Designing a nanobody against the monooxygenase YdhR

Target sequence: MAHLLQMDFKMKGPFGDEMAKEFSDLAKSINEEDGFIWKIWTENPEKNEAGGIYLFETKEAAENYLEMHSKRITSFGITDINAKIFNINAPLTHITKGPLKTLQG

Starting nanobody: QWQLVESGGGLVQAGGSLRLSCTASGFTFSTYAMGWYRQTAGNEREWVAFININGATTYADSVKGRFTISRDNAKNTVYLQMNSLKPEDTAVYYCATITPFYGPRDGRAKYWGQGTPVTVSS

The starting nanobody meets YdhR with all three binding loops. CDR1 lies against target Lys12, Gly13, Glu18 and Glu22, while CDR2 hydrogen-bonds to the target backbone from Ser75 to Gly77. CDR3 sets its Phe101 among mostly hydrophobic residues between two target helices. Numbering is sequential along each chain, not by antibody convention.

However plausible, the structures and binding effects here are computed predictions, not measurements. Each design modifies the best design so far, initially the starting nanobody, and is compared with it.

1. Problem: Is predicted binding preserved, improved or reduced following Y32F/F101W? Solution: Reduced. Without its hydroxyl, binder residue 32 loses the hydrogen bond to target Glu18. The bulkier Trp101 reaches target Arg72 but loses Phe9, Met11, Phe76 and Ile78. Either substitution could be responsible.

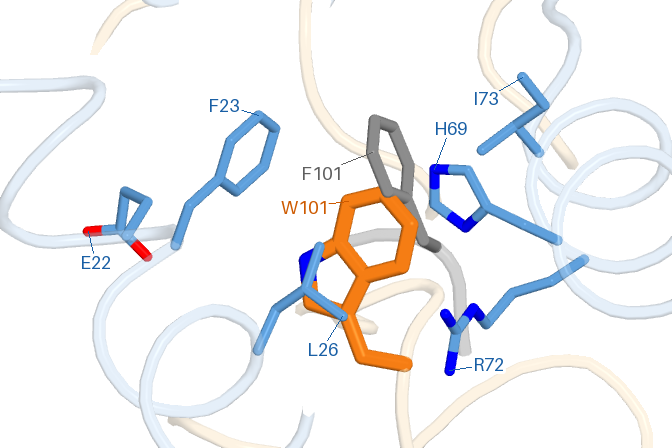
F101W near target Phe23, Leu26 and Ile73, with the old binder laid onto the new pose (old side chain gray, new orange, target blue). Each close-up shows one of several predicted models, with close polar atoms joined by dashes; the text counts only contacts that most of the models share.

2. Problem: Would T31F leave predicted binding unaffected? Solution: No, it would rise greatly. In CDR1, Phe31 keeps threonine's contacts with target Lys12 and Gly13 and adds Pro14. A flat ring probably suits this loop, since aromatics pack well against glycine and proline. T31F is carried forward.

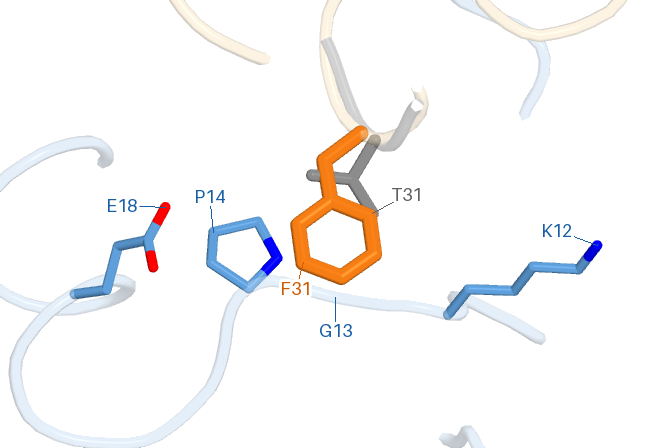
T31F beside target Lys12, Gly13 and Pro14.

3. Problem: What does F31I/T99F do to predicted affinity? Solution: It reduces it sharply. Branched Ile31 only grazes the loop the ring covered, and CDR3 residue 99 remains marginal to the interface despite its added bulk. Binder Tyr32 also loses target Pro14 and Glu18, suggesting that CDR1 sits less snugly.

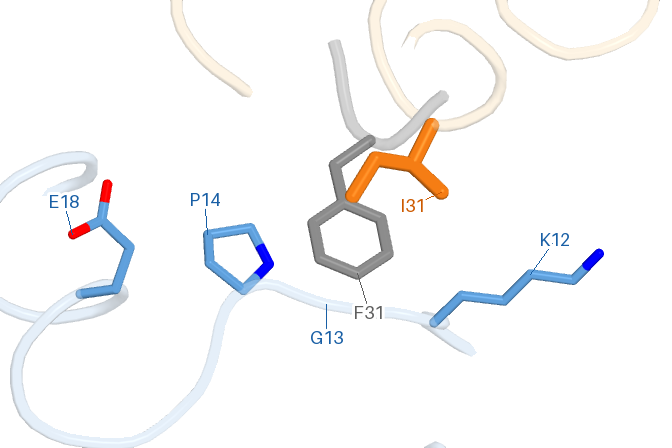
F31I beside target Lys12, Gly13 and Pro14.

4. Problem: Is I53V expected to hurt the interaction? Solution: Yes, it likely does. Valine is one carbon shorter, yet keeps this CDR2 position's backbone hydrogen bond to target Phe76 and its packing against Phe76 and Gly77. The contacts do not explain the loss.

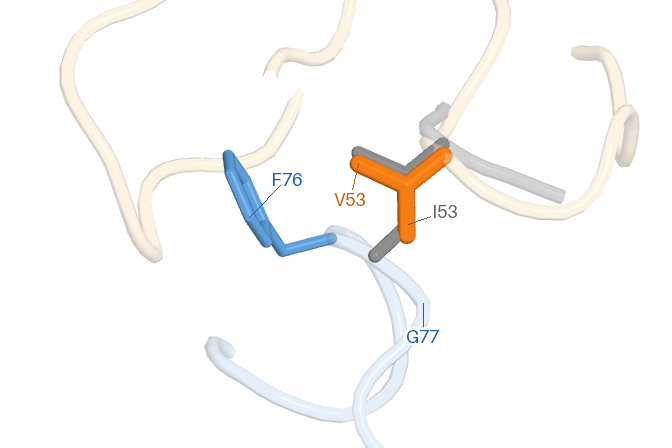
I53V beside target Phe76 and Gly77.

5. Problem: Is modelled binding preserved, improved or reduced following F101L/Y111K? Solution: Greatly reduced. The smaller Leu101 no longer reaches target Phe9, Met11 or His69. Also in CDR3, Lys111 gives up tyrosine's hydrogen bond and packing with target Glu22, forming no lasting contact despite its complementary charge. Both losses may contribute.

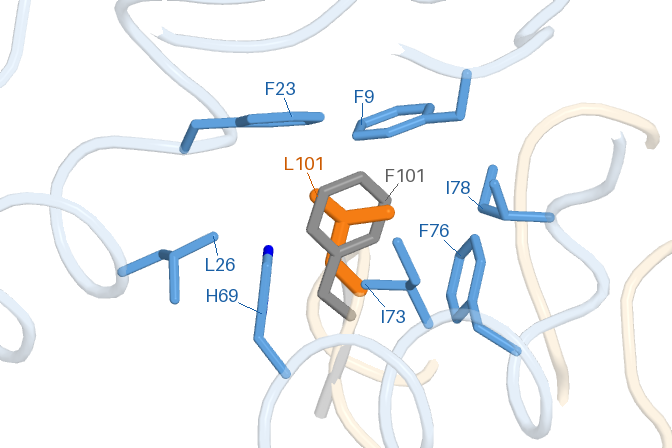
F101L among target Phe9, Phe23, Leu26 and Phe76.

6. Problem: Would N52Y/I98V leave predicted binding unaffected? Solution: No, it would drop steeply. Binder Asn52 normally hydrogen-bonds to the backbone of target Ser75, while Ile98 just brushes target Phe76. Tyrosine may be too large here, but the variant cannot be placed reliably, so the cause is uncertain.

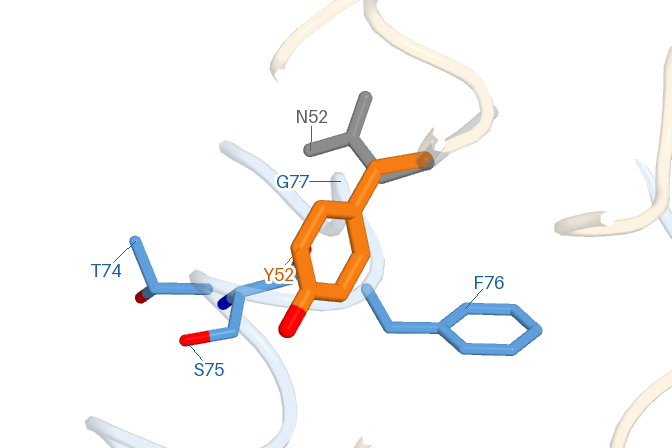
N52Y laid onto the earlier pose, near target Ser75, Phe76 and Gly77.

7. Problem: What does F31H/Y102V do to computed affinity? Solution: It leaves it about the same. His31, another flat ring, keeps target Lys12 and Gly13 but loses Pro14. Val102 keeps target Leu26 but loses Arg72 and the Ser29 hydrogen bond. New packing of binder Phe50 and Ile98 against target Phe76 may compensate.

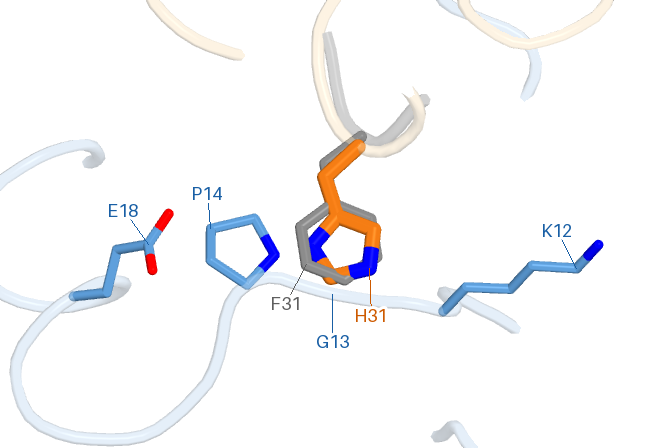
F31H beside target Lys12, Gly13 and Pro14.

8. Problem: Is F31W/Y32Q predicted to hurt the interaction? Solution: Yes. The larger Trp31 trades target Lys12 for Glu18, while Gln32 loses tyrosine's hydrogen bond to Glu18 and its packing against target Pro14 and Glu22. Binder Tyr111 also lets go of Glu22.

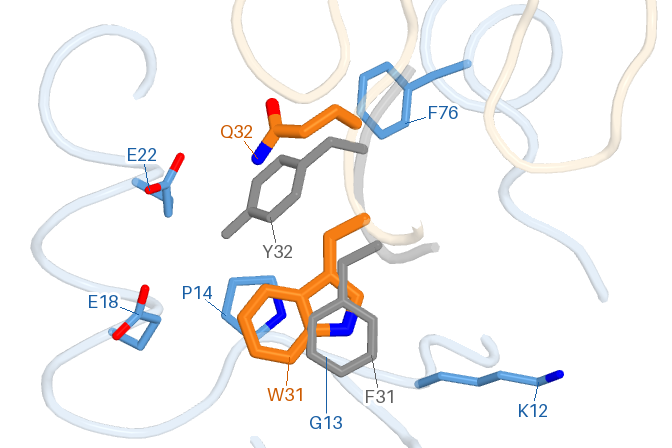
F31W/Y32Q near target Pro14, Glu18 and Glu22.

9. Problem: Is predicted binding preserved, improved or reduced following Y102M/D106P? Solution: Improved. Flexible Met102 lies along the target helix at Asp25 and Leu26, giving up Ser29 and Arg72. Binder Phe50 and Ile98 meet target Phe76, as in design 7. Residue 106 has no stable target contact before or after, though proline might stiffen CDR3. Either substitution could help, and both are kept.

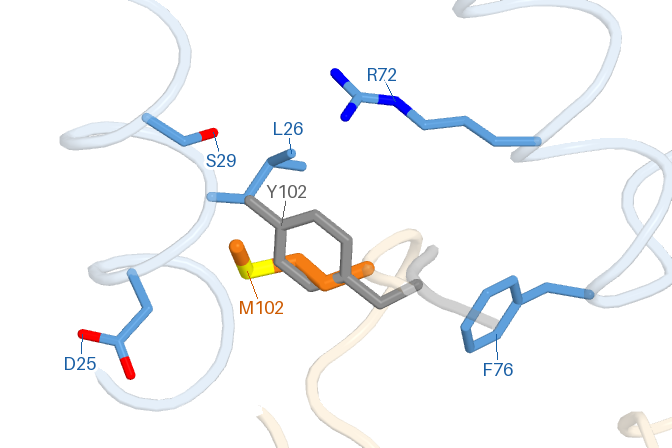
Y102M near target Asp25, Leu26, Ser29 and Arg72.

10. Problem: Would F31A/Y32V leave modelled binding unaffected? Solution: No, it would fall sharply. CDR1 loses both rings that cover target Pro14, plus the hydroxyl that bonds to Glu18. Small side chains presumably cannot replace them, although no dependable structure emerges.

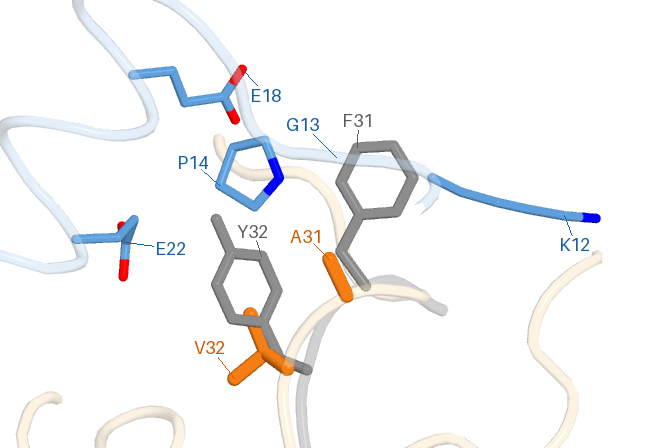
F31A/Y32V near target Pro14, Glu18 and Glu22.

11. Problem: What does F50M/I53Y do to predicted affinity? Solution: It lowers it greatly. Beforehand, these CDR2 residues rest against target Phe76 and Gly77. Removing one ring and adding another may spoil that fit, but the new binding geometry is uncertain.

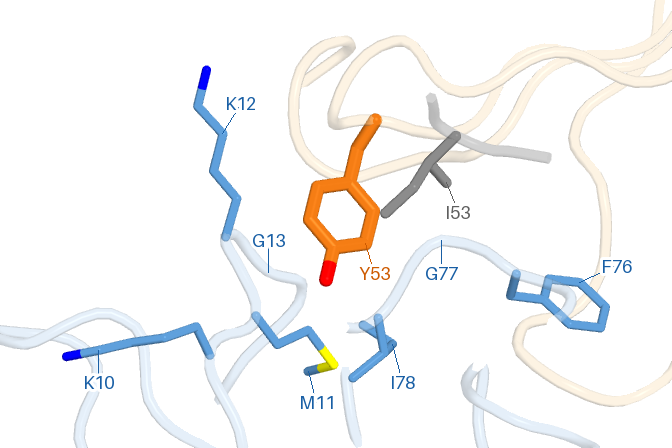
I53Y near target Lys12, Phe76 and Gly77.

12. Problem: Is F31S/N54T expected to hurt the interaction? Solution: Yes, severely. Small, polar Ser31 scarcely reaches target Gly13 and Pro14. In CDR2, Thr54 touches target Gly77 but lacks asparagine's hydrogen bond to its backbone. The two effects cannot be separated.

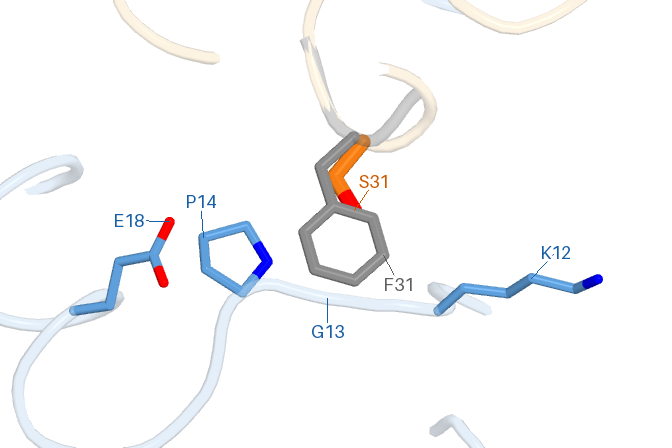
F31S beside target Lys12, Gly13 and Pro14.

13. Problem: Is computed binding preserved, improved or reduced following N52T? Solution: Greatly reduced. Shorter, branched threonine may miss the hydrogen bond Asn52 makes to target Ser75's backbone, though the model offers no trustworthy placement. Together with design 6, this suggests that the site favors asparagine's size and amide.

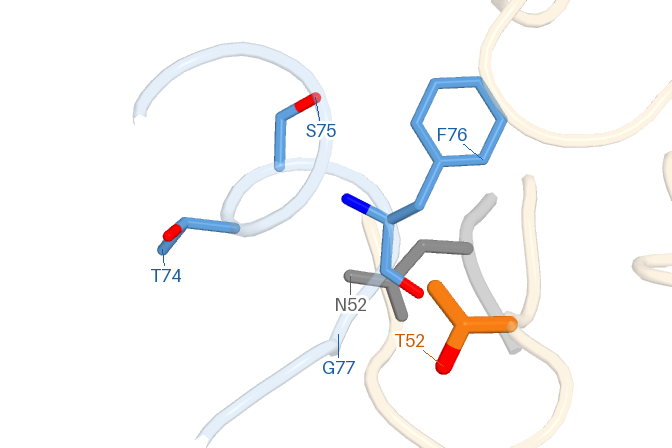
N52T near target Ser75, Phe76 and Gly77.

14. Problem: Would A56G/I98V leave predicted binding unaffected? Solution: No, it would rise. In CDR3, Val98 touches target Phe76 as isoleucine does, and residue 56 still has no persistent target contact. Binder Asn52 gains contact with target Gly77, perhaps because glycine lets CDR2 relax. Neither substitution is isolated, but N52Y now looks the likelier cause of design 6's loss. A56G/I98V is carried forward.

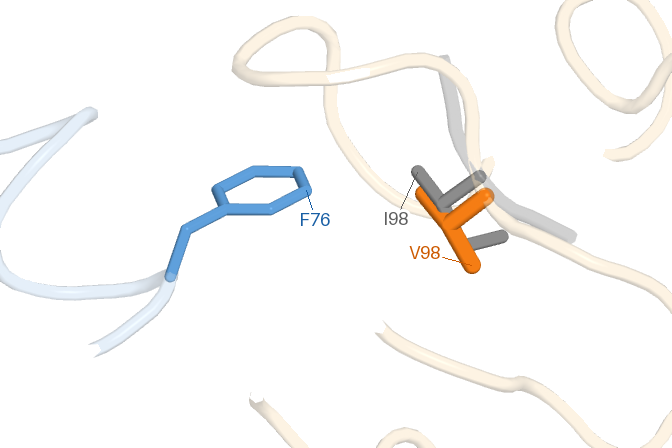
I98V beside target Phe76.

15. Problem: What does P100K do to modelled affinity? Solution: It reduces it sharply. Lys100 keeps target Glu22 and Phe23, adding Pro14 and a backbone hydrogen bond to Glu22. However, binder Trp2 and Tyr111 both lose Glu22. Proline's rigidity may organize CDR3 in a way that extra contacts cannot replace.

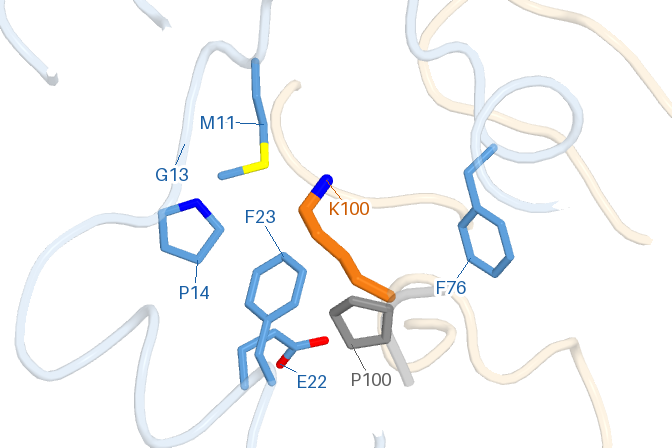
P100K near target Pro14, Glu22 and Phe23.

16. Problem: Is I53L/F101L predicted to hurt the interaction? Solution: Yes, greatly. Leu53 keeps its backbone hydrogen bond but shifts its packing from target Gly77 to Phe76. Leu101 gains target Arg72 but loses Phe9, Phe23 and Ile78. As in design 5, leucine may underfill the pocket, though neither design tests it alone.

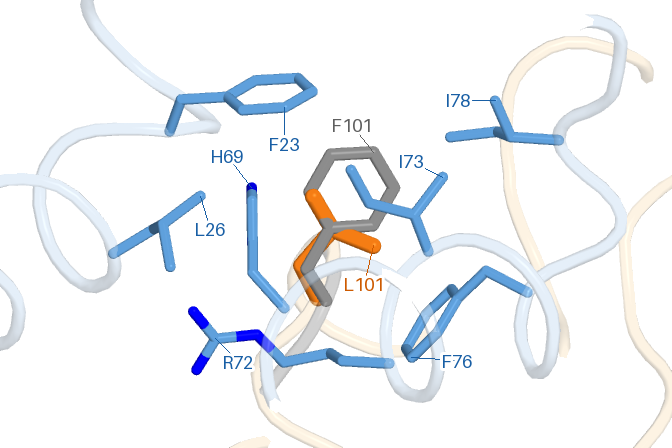
F101L among target Phe23, Leu26, Arg72 and Ile78.

17. Problem: Is predicted binding preserved, improved or reduced following F31T/M102Y? Solution: Greatly reduced. Both positions revert to their starting residues. Thr31 loses target Pro14, mirroring design 2, and Tyr102 touches target Ser29 instead of Asp25 and Leu26. Binder Phe101 also loses target Phe9.

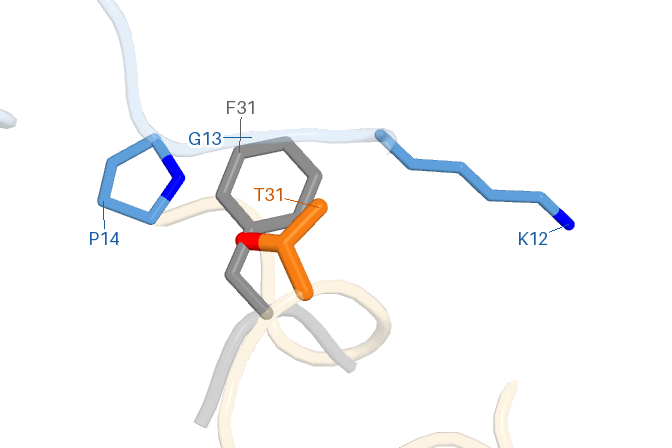
F31T beside target Lys12, Gly13 and Pro14.

The best overall is design 14, which carries T31F/A56G/I98V/Y102M/D106P. It has a confidently modelled interface and is predicted to bind far better than the start.

Final nanobody: QWQLVESGGGLVQAGGSLRLSCTASGFTFSFYAMGWYRQTAGNEREWVAFININGGTTYADSVKGRFTISRDNAKNTVYLQMNSLKPEDTAVYYCATVTPFMGPRPGRAKYWGQGTPVTVSS

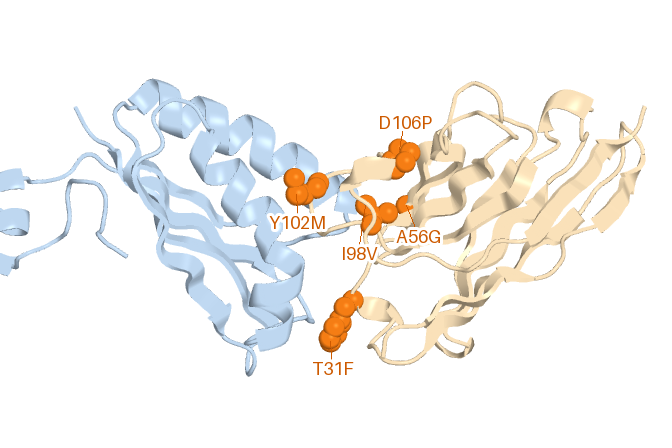
The final complex, with the target pale blue, the binder pale orange and side chains that differ from the start as orange spheres.

The predictions favor a binder that covers YdhR's nonpolar patches while keeping nearby hydrogen bonds. In CDR1, that means a flat ring at position 31, preferably phenylalanine, over target Lys12 to Pro14, with Tyr32 bonding to target Glu18. In CDR2, it means Asn52, Ile53 and Asn54 along the target backbone from Ser75 to Gly77. In CDR3, it means Phe101 in the hydrophobic pocket, rigid Pro100 beside it and Tyr111 against target Glu22. Binder position 102 appears more tolerant, and Y102M/D106P and A56G/I98V are supported only as pairs. The predictions argue against small or branched residues at binder position 31, against replacing Asn52, Ile53 or Pro100 and, on paired evidence alone, against changing Tyr32 or resizing Phe101.